The target is a DUF6970 domain-containing protein from Bacteroidota.

Target sequence: MKYILLMSAGLMIFAACNKSGKITGGSACIKGKVTDFRSGTEICSSGATVKQYTFQSQNVYVFDQGTCGADFARPVLHENCDTLGFLGGIAGNGAINGQHFYDNATYVSTIWSN

Starting nanobody, numbered sequentially along the chain: QVKLQESGGGLVQPGESLTLSCAVSVRMFFAYDLGWYRQAPGKQREMVASISAVGTTKYLDSVKGRFTVSRDNTKNTVKLQMNSLKPEDTAIYYCNAIRVGSSPLEEYWGQGTQVTVSS

In silico complex, binder last:
Amino acid sequence: MKYILLMSAGLMIFAACNKSGKITGGSACIKGKVTDFRSGTEICSSGATVKQYTFQSQNVYVFDQGTCGADFARPVLHENCDTLGFLGGIAGNGAINGQHFYDNATYVSTIWSN
Amino acid sequence: QVKLQESGGGLVQPGESLTLSCAVSVRMFFAYDLGWYRQAPGKQREMVASISAVGTTKYLDSVKGRFTVSRDNTKNTVKLQMNSLKPEDTAIYYCNAIRVGSSPLEEYWGQGTQVTVSS
């Protein structure tokens, strides 16, 4: 038998498309955005996360590409996938809707990480 | 590869409407500011309308009340509704996307779609 059947190692590449973590929360829309996010080439190979918080009485999600680039801005999404604002980046943003995010948000869970 | 593809241009009579659409093939579409620009023959390219990642819109004064920009973060599209079209709106219309907070600047342009309003 030829290792042409080993070309089914391309099947193993299919397994490599499955990122290192499961998506354990969020609306259907948020899960879709996490799926897109984790497949992107712009996130760090490790240390990328999507974290759920309660902020201003709403579920919000912070998409963190990791620390391999110090100027990465982290989008903050509402449960309906609207972008509420950005944290960090070159501007060093810390506020969403006029309030400092980490002073006013309660961590709920990490719904995905690699 | 990132691609911006405009559609919906054409030839119309004064007072008619067109809807331009731009499909934007980026992975984190929700992290981009989006815009529509136009360029008439012999003129500089000018911003017509923009919509930020958080939904804030801006308009060229001459189109306010007639044009409406919108985005669909589910379909990764930005649209320009153009009502009450005038001959002076005749131009090539370009879609633009800028990644918020990028350094160096991450910016993409479409190839444009022609809008012609007969005089």

Every structure and outcome here was computed, and none was measured in a binding experiment.

## Trial 1: position 30

Phe30→Gly, in the nanobody's CDR1, ranked far worse than the starting design. The phenyl ring had rested against the target's Lys33, Phe63, Pro75 and Leu77, while its backbone hydrogen-bonded to Thr83. The variant could not be placed reliably on the target. Glycine probably left this largely nonpolar pocket empty and loosened the loop as well.

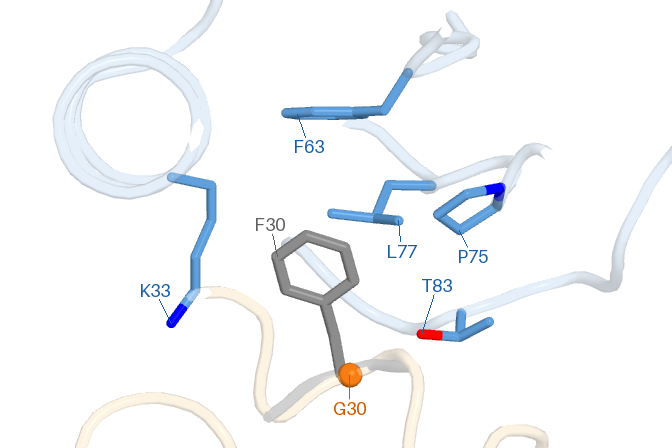
Phe30→Gly laid onto the earlier pose near target Lys33, Phe63, Pro75 and Leu77, with the old side chain gray, the new residue orange and target residues blue. The close-ups each come from a single predicted structure, whose polar contacts are dashed; the text follows the consensus of the predictions, so the two can differ.

## Trial 2: position 54

With Val54→Asn in CDR2, predicted affinity was much lower than at the start. Valine had lain against target Thr83 and Leu84, where a loop enters a strand, and no dependable complex emerged without it. Asparagine is similar in size but polar, which suggests that this spot favored a hydrocarbon surface.

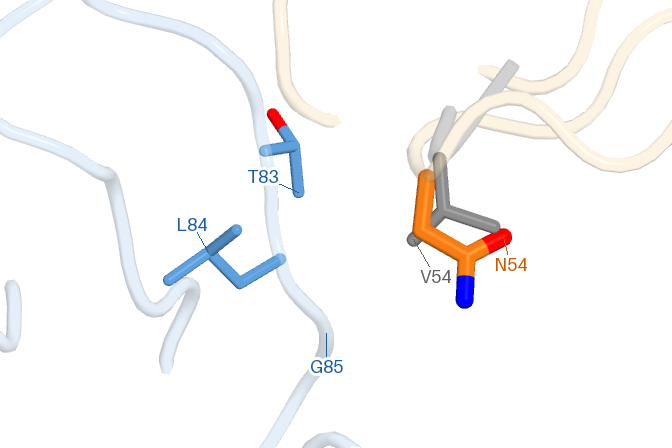
Val54→Asn beside target Thr83, Leu84 and Gly85.

## Trial 3: position 54

Val54→Gly was predicted to impair binding severely, and the binding mode was uncertain. Glycine offered no side chain to cover target Thr83 and Leu84. Since it also brought no polar group, the loss of valine's nonpolar contact was a plausible cause common to both replacements.

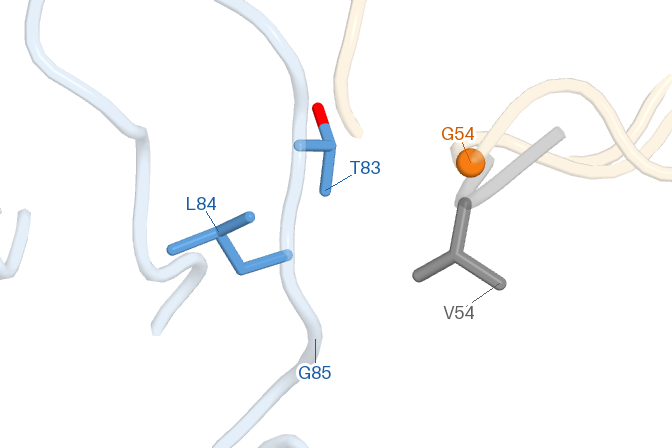
Val54→Gly with target Thr83, Leu84 and Gly85.

## Trial 4: positions 30 and 99

Phe30→Arg + Arg99→Thr ranked far below the starting design and gave no trustworthy placement. The first edit put a charge where the ring had met target Phe63, Pro75 and Leu77. The second shortened a CDR3 side chain that had hydrogen-bonded to target Gln65. Either could have hurt, though trial 1 had shown that losing the ring could be enough.

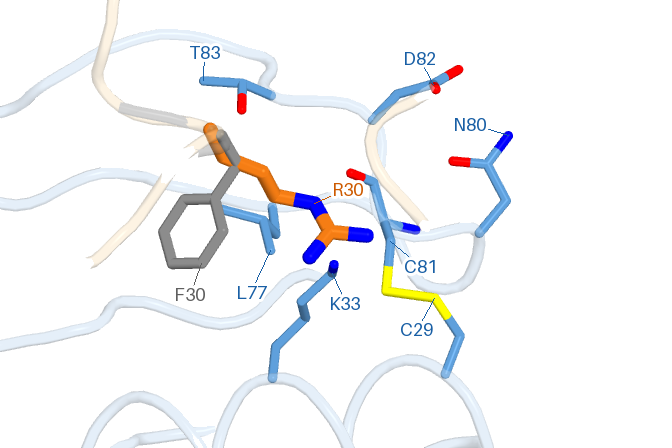
Phe30→Arg laid onto the earlier pose, near target Lys33, Leu77 and Thr83.

## Trial 5: position 53

Predicted affinity fell sharply with Ala53→Leu in CDR2. Alanine's methyl group had touched Phe86 on a target strand, whereas the leucine variant had no well-defined position on the target. Both side chains are nonpolar, so the likely problem was size: a close approach to Phe86 may have left room for little more than a methyl.

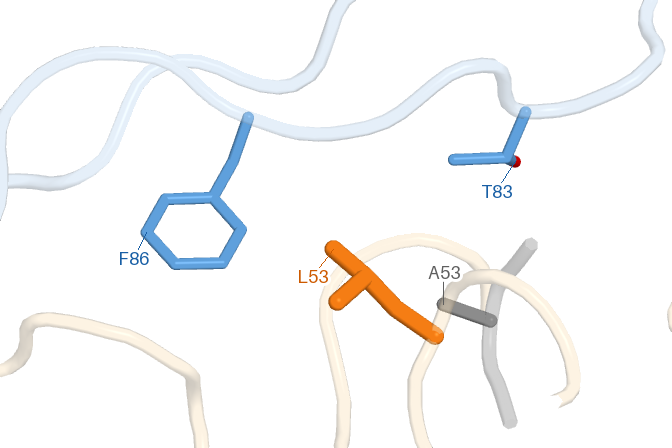
Ala53→Leu next to target Thr83 and Phe86.

## Trial 6: positions 31 and 99

The pair Ala31→Pro + Arg99→Lys was predicted to impair binding greatly. The nanobody's Ala31 had touched target Phe86 and its Arg99 had bonded to Gln65, but the new contacts could not be established. Proline may have distorted CDR1 right beside Phe30, and lysine keeps arginine's charge with less reach and fewer hydrogen-bond donors. The two effects could not be separated.

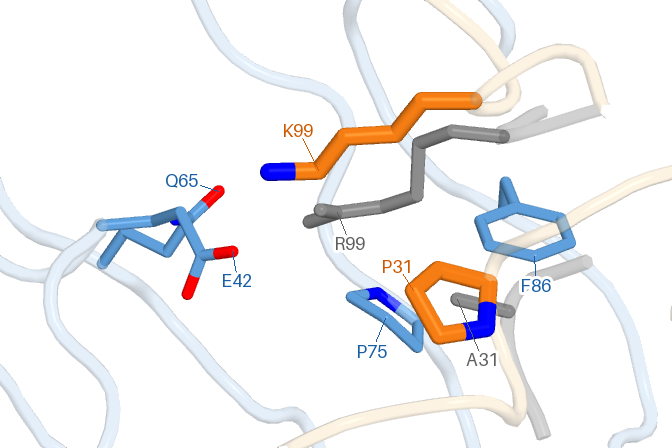
Ala31→Pro + Arg99→Lys with target Glu42, Gln65, Pro75 and Phe86.

## Trial 7: position 30

Phe30→His ranked much worse than the start, with no convincing bound arrangement. Histidine kept a flat aromatic ring, but a smaller and more polar one. Aromatic character alone was apparently insufficient for the pocket lined by target Phe63, Pro75 and Leu77.

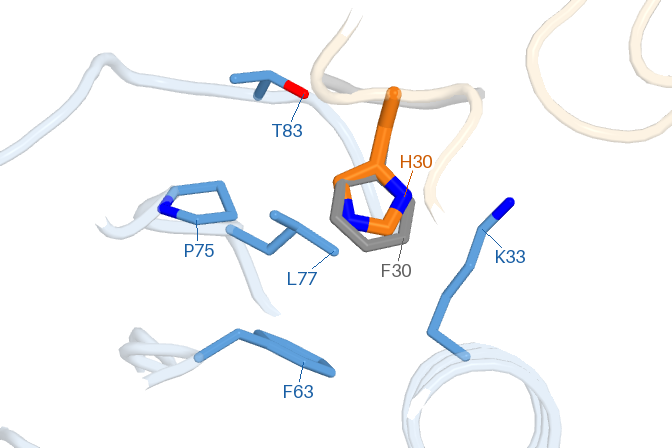
Phe30→His among target Lys33, Phe63, Pro75, Leu77 and Thr83.

## Trial 8: position 30

For Phe30→Lys, predicted affinity was far lower, and the complex was again poorly defined. A flexible chain is a weak substitute for a broad ring against target Phe63 and Leu77, and its positive tip may also have been unwelcome near target Lys33. The starting design remained the current lead.

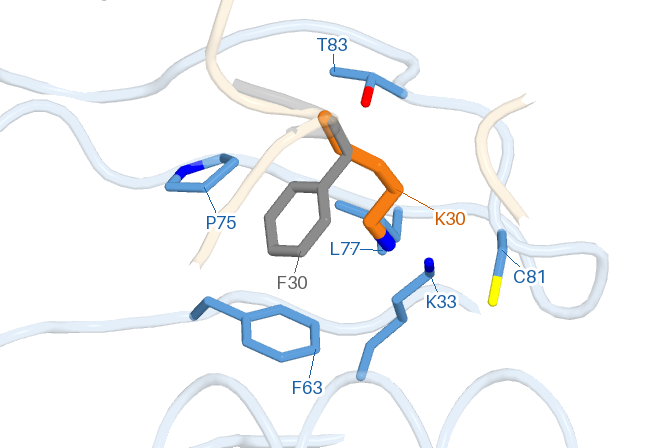
Phe30→Lys laid onto the earlier pose, with target Lys33, Phe63, Pro75 and Leu77.

## Trial 9: positions 98 and 103

Ile98→Lys + Ser103→Pro, both in CDR3, ranked better than the starting design. Position 98 made no lasting contact with the target before or after. Ser103 had touched target Ile90, whereas proline lay against the loop of Ala70, Asp71 and Phe72. The nanobody's Gly101 also gained a hydrogen bond from backbone to backbone with target Ala73.

Proline may have stiffened CDR3 in a shape suited to this surface, although neither edit was tried alone. Both were carried forward in the new current lead.

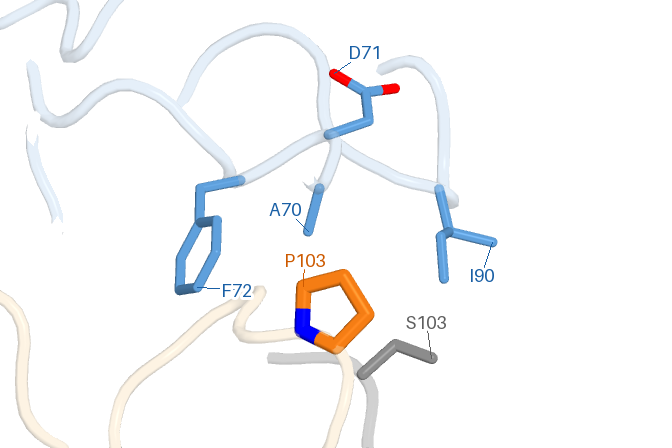
Ser103→Pro with target Ala70, Asp71, Phe72 and Ile90.

## Trial 10: positions 30 and 103

Phe30→Leu + Pro103→Asn ranked far worse than the current lead and could not be positioned with any certainty. Leucine kept nonpolar character at target Phe63 and Leu77 but lacked the ring's breadth. Asparagine replaced the rigid residue against target Ala70, Asp71 and Phe72 with a more flexible, polar one. Either change could have contributed.

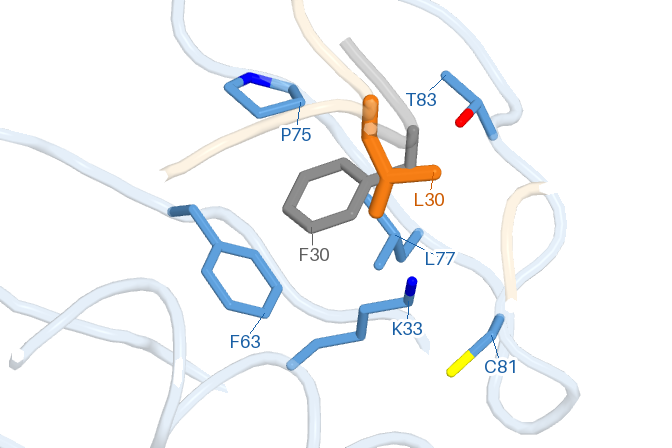
Phe30→Leu near target Lys33, Phe63, Pro75 and Leu77.

## Trial 11: positions 53 and 100

Ala53→Phe + Val100→Tyr brought a large drop in predicted affinity from the current lead, leaving the binding mode unresolved. Both original residues, one in CDR2 and one in CDR3, had touched target Phe86. Two added rings probably crowded it. That fitted the leucine result at position 53, but left the effect of Tyr100 itself unknown.

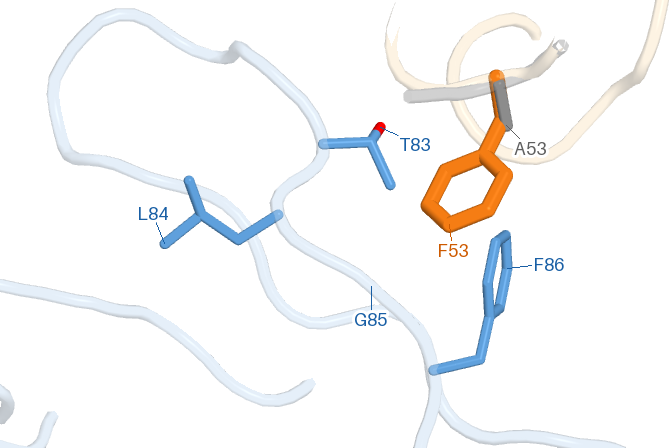
Ala53→Phe laid onto the earlier pose, beside target Thr83, Leu84, Gly85 and Phe86.

## Trial 12: position 56

Thr56→Asp in CDR2 ranked about level with the current lead. Neither side chain engaged the target consistently, which may explain why the added charge mattered little. Elsewhere, the nanobody's framework residue Asn73 gained a hydrogen bond to the backbone of target Cys81, without evident benefit. The edit was not kept.

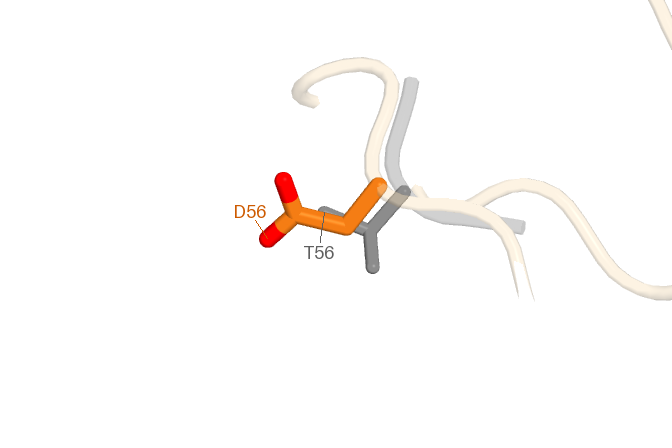
Thr56→Asp, with no target residue close enough to be drawn.

## Trial 13: positions 53 and 103

Ala53→Tyr + Pro103→Trp was predicted to impair binding heavily relative to the current lead, and no credible complex was obtained. Tyrosine again put bulk where a methyl had met target Phe86. Tryptophan removed proline's backbone restraint and needed much more room beside target Ala70, Asp71 and Phe72. Crowding at position 53 might have sufficed, so this said little about tryptophan alone.

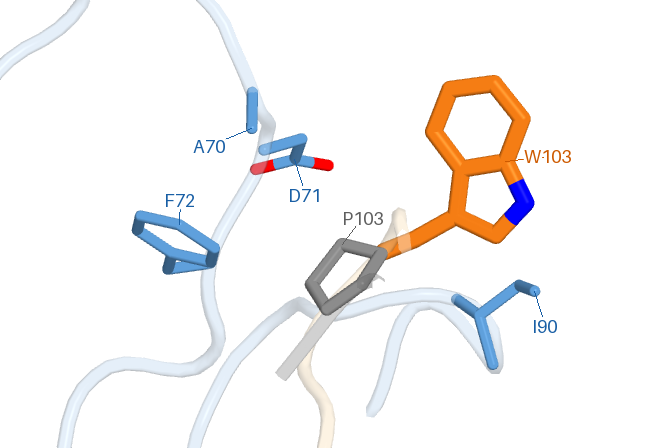
Pro103→Trp with target Ala70, Asp71, Phe72 and Ile90.

## Trial 14: positions 54 and 101

Predicted affinity was lower for Val54→Leu + Gly101→Arg than for the current lead. Leucine preserved valine's contacts with target Thr83 and Leu84, as asparagine and glycine had not been seen to do. Arg101 touched target Ala73 but lost the backbone hydrogen bond that glycine had made there.

Contacts gained by the nanobody's Met28, Asn73 and Asn76, with target Gln65, Cys81 and Lys33 respectively, did not compensate. The lost backbone bond was a plausible cost, though leucine's extra bulk could also have mattered.

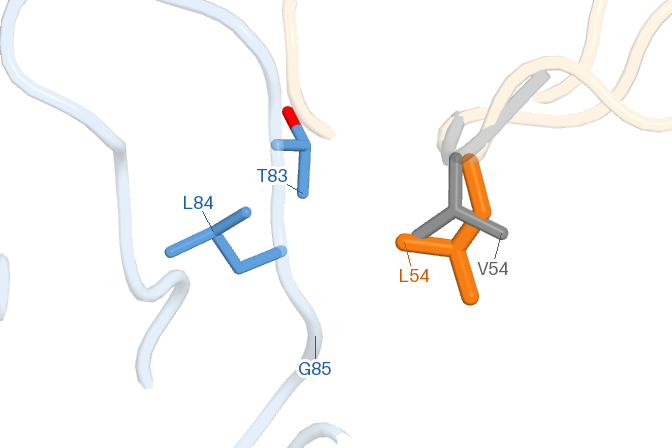
Val54→Leu against target Thr83, Leu84 and Gly85.

## Trial 15: position 34

Leu34→Val in CDR1 was predicted to improve binding over the current lead. Neither residue made a persistent target contact. In the framework, Asn73 gained a hydrogen bond to the backbone of target Cys81 and Asn76 gained one to target Lys33, while CDR3's Arg99 lost a salt bridge with target Glu42.

The contacts did not fully explain the gain, since both new bonds had also appeared in trial 14. The smaller side chain may have acted indirectly, adjusting how CDR1 sat on the nanobody core. The edit joined Lys98 and Pro103 in the current lead.

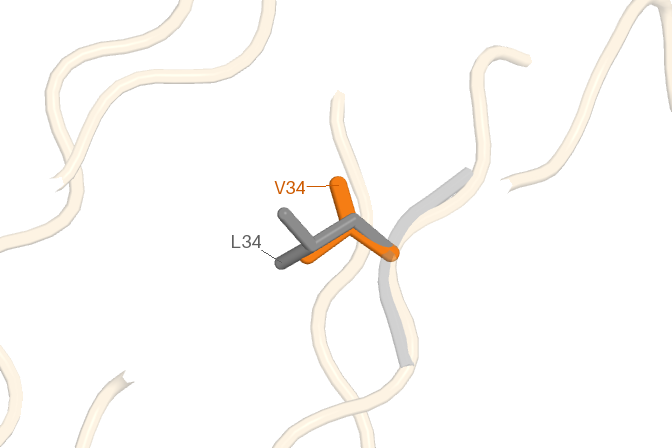
Leu34→Val, with no target residue near enough to be shown.

## Trial 16: position 30

Phe30→Leu, this time alone, ranked far worse than the current lead and had no reliable placement. Leucine was therefore damaging even with Pro103 intact. The pocket formed by target Lys33, Phe63, Pro75 and Leu77 seemed to need the size and flat shape of phenylalanine as well as its nonpolar character.

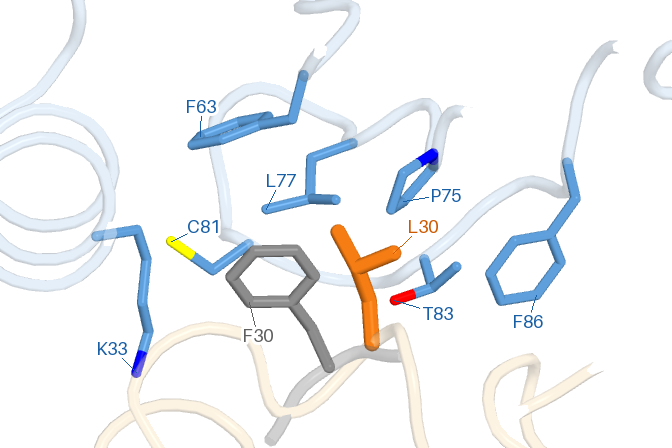
Phe30→Leu laid onto the earlier pose, among target Lys33, Phe63, Pro75, Leu77 and Phe86.

## Trial 17: positions 99 and 100

With Arg99→Ser + Val100→Ile, predicted affinity was far below that of the current lead. Serine lost arginine's hydrogen bond to target Gln65 and found no other regular partner. Isoleucine kept the contact with target Phe86 and also reached Pro75.

The nanobody shifted, however, and its Met28, Ala31 and Asn73 lost contacts with target Pro75, Phe86 and Cys81 respectively. The larger isoleucine may have displaced CDR1, or the missing arginine may have released CDR3.

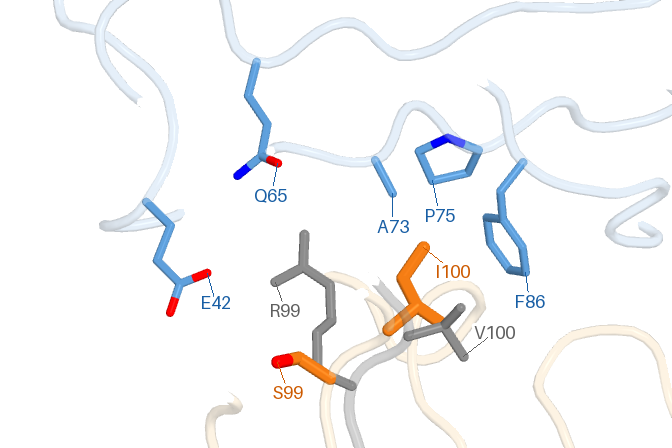
Arg99→Ser + Val100→Ile with target Glu42, Gln65, Ala73, Pro75 and Phe86.

## The resulting design and its interface

The best design was that of trial 15, carrying Leu34→Val + Ile98→Lys + Ser103→Pro. It ranked far better than the start, and its interface was predicted with confidence.

Final sequence: QVKLQESGGGLVQPGESLTLSCAVSVRMFFAYDVGWYRQAPGKQREMVASISAVGTTKYLDSVKGRFTVSRDNTKNTVKLQMNSLKPEDTAIYYCNAKRVGSPPLEEYWGQGTQVTVSS

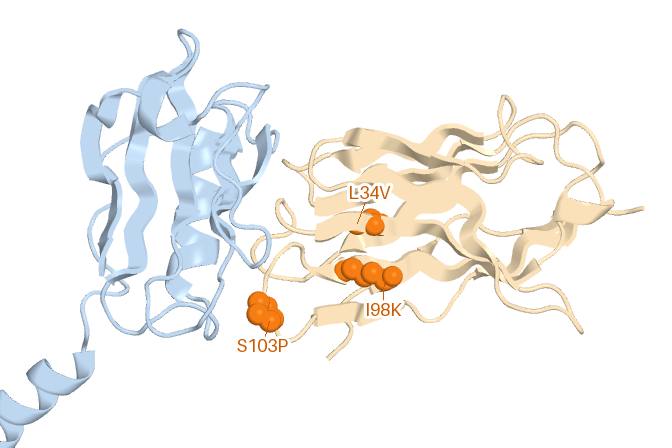
The whole final complex, with the target pale blue, the nanobody pale orange and side chains that differ from the start as orange spheres.

Above all, the predictions favored phenylalanine at nanobody position 30, against target Lys33, Phe63, Pro75 and Leu77. Glycine, histidine, lysine and leucine each ranked far worse there on their own. Around target Phe86 they favored small nonpolar side chains: Ala31, Val100 and, with the most direct evidence, Ala53. Position 54 appeared to need a compact hydrophobic residue such as valine against target Thr83 and Leu84.

In CDR3, the favored combination kept Arg99 bonded to target Gln65, Gly101 paired with the backbone of Ala73, and Pro103, which in the final model touched Asp71 and Ile90. These positions were edited only in pairs, so their individual importance remained uncertain. The nanobody's Arg27 lay against target Ser39 and Gly40, its Met28 against Phe37 and Pro75, and its Asn73 and Asn76 bonded near Lys33 and Cys81, but none of these was varied.

Away from the contact surface, the predictions favored Val34, accepted Lys98 alongside Pro103 and were indifferent to aspartate at position 56. They argued against replacing Phe30, adding bulk at position 53, or putting glycine or a polar amide at position 54.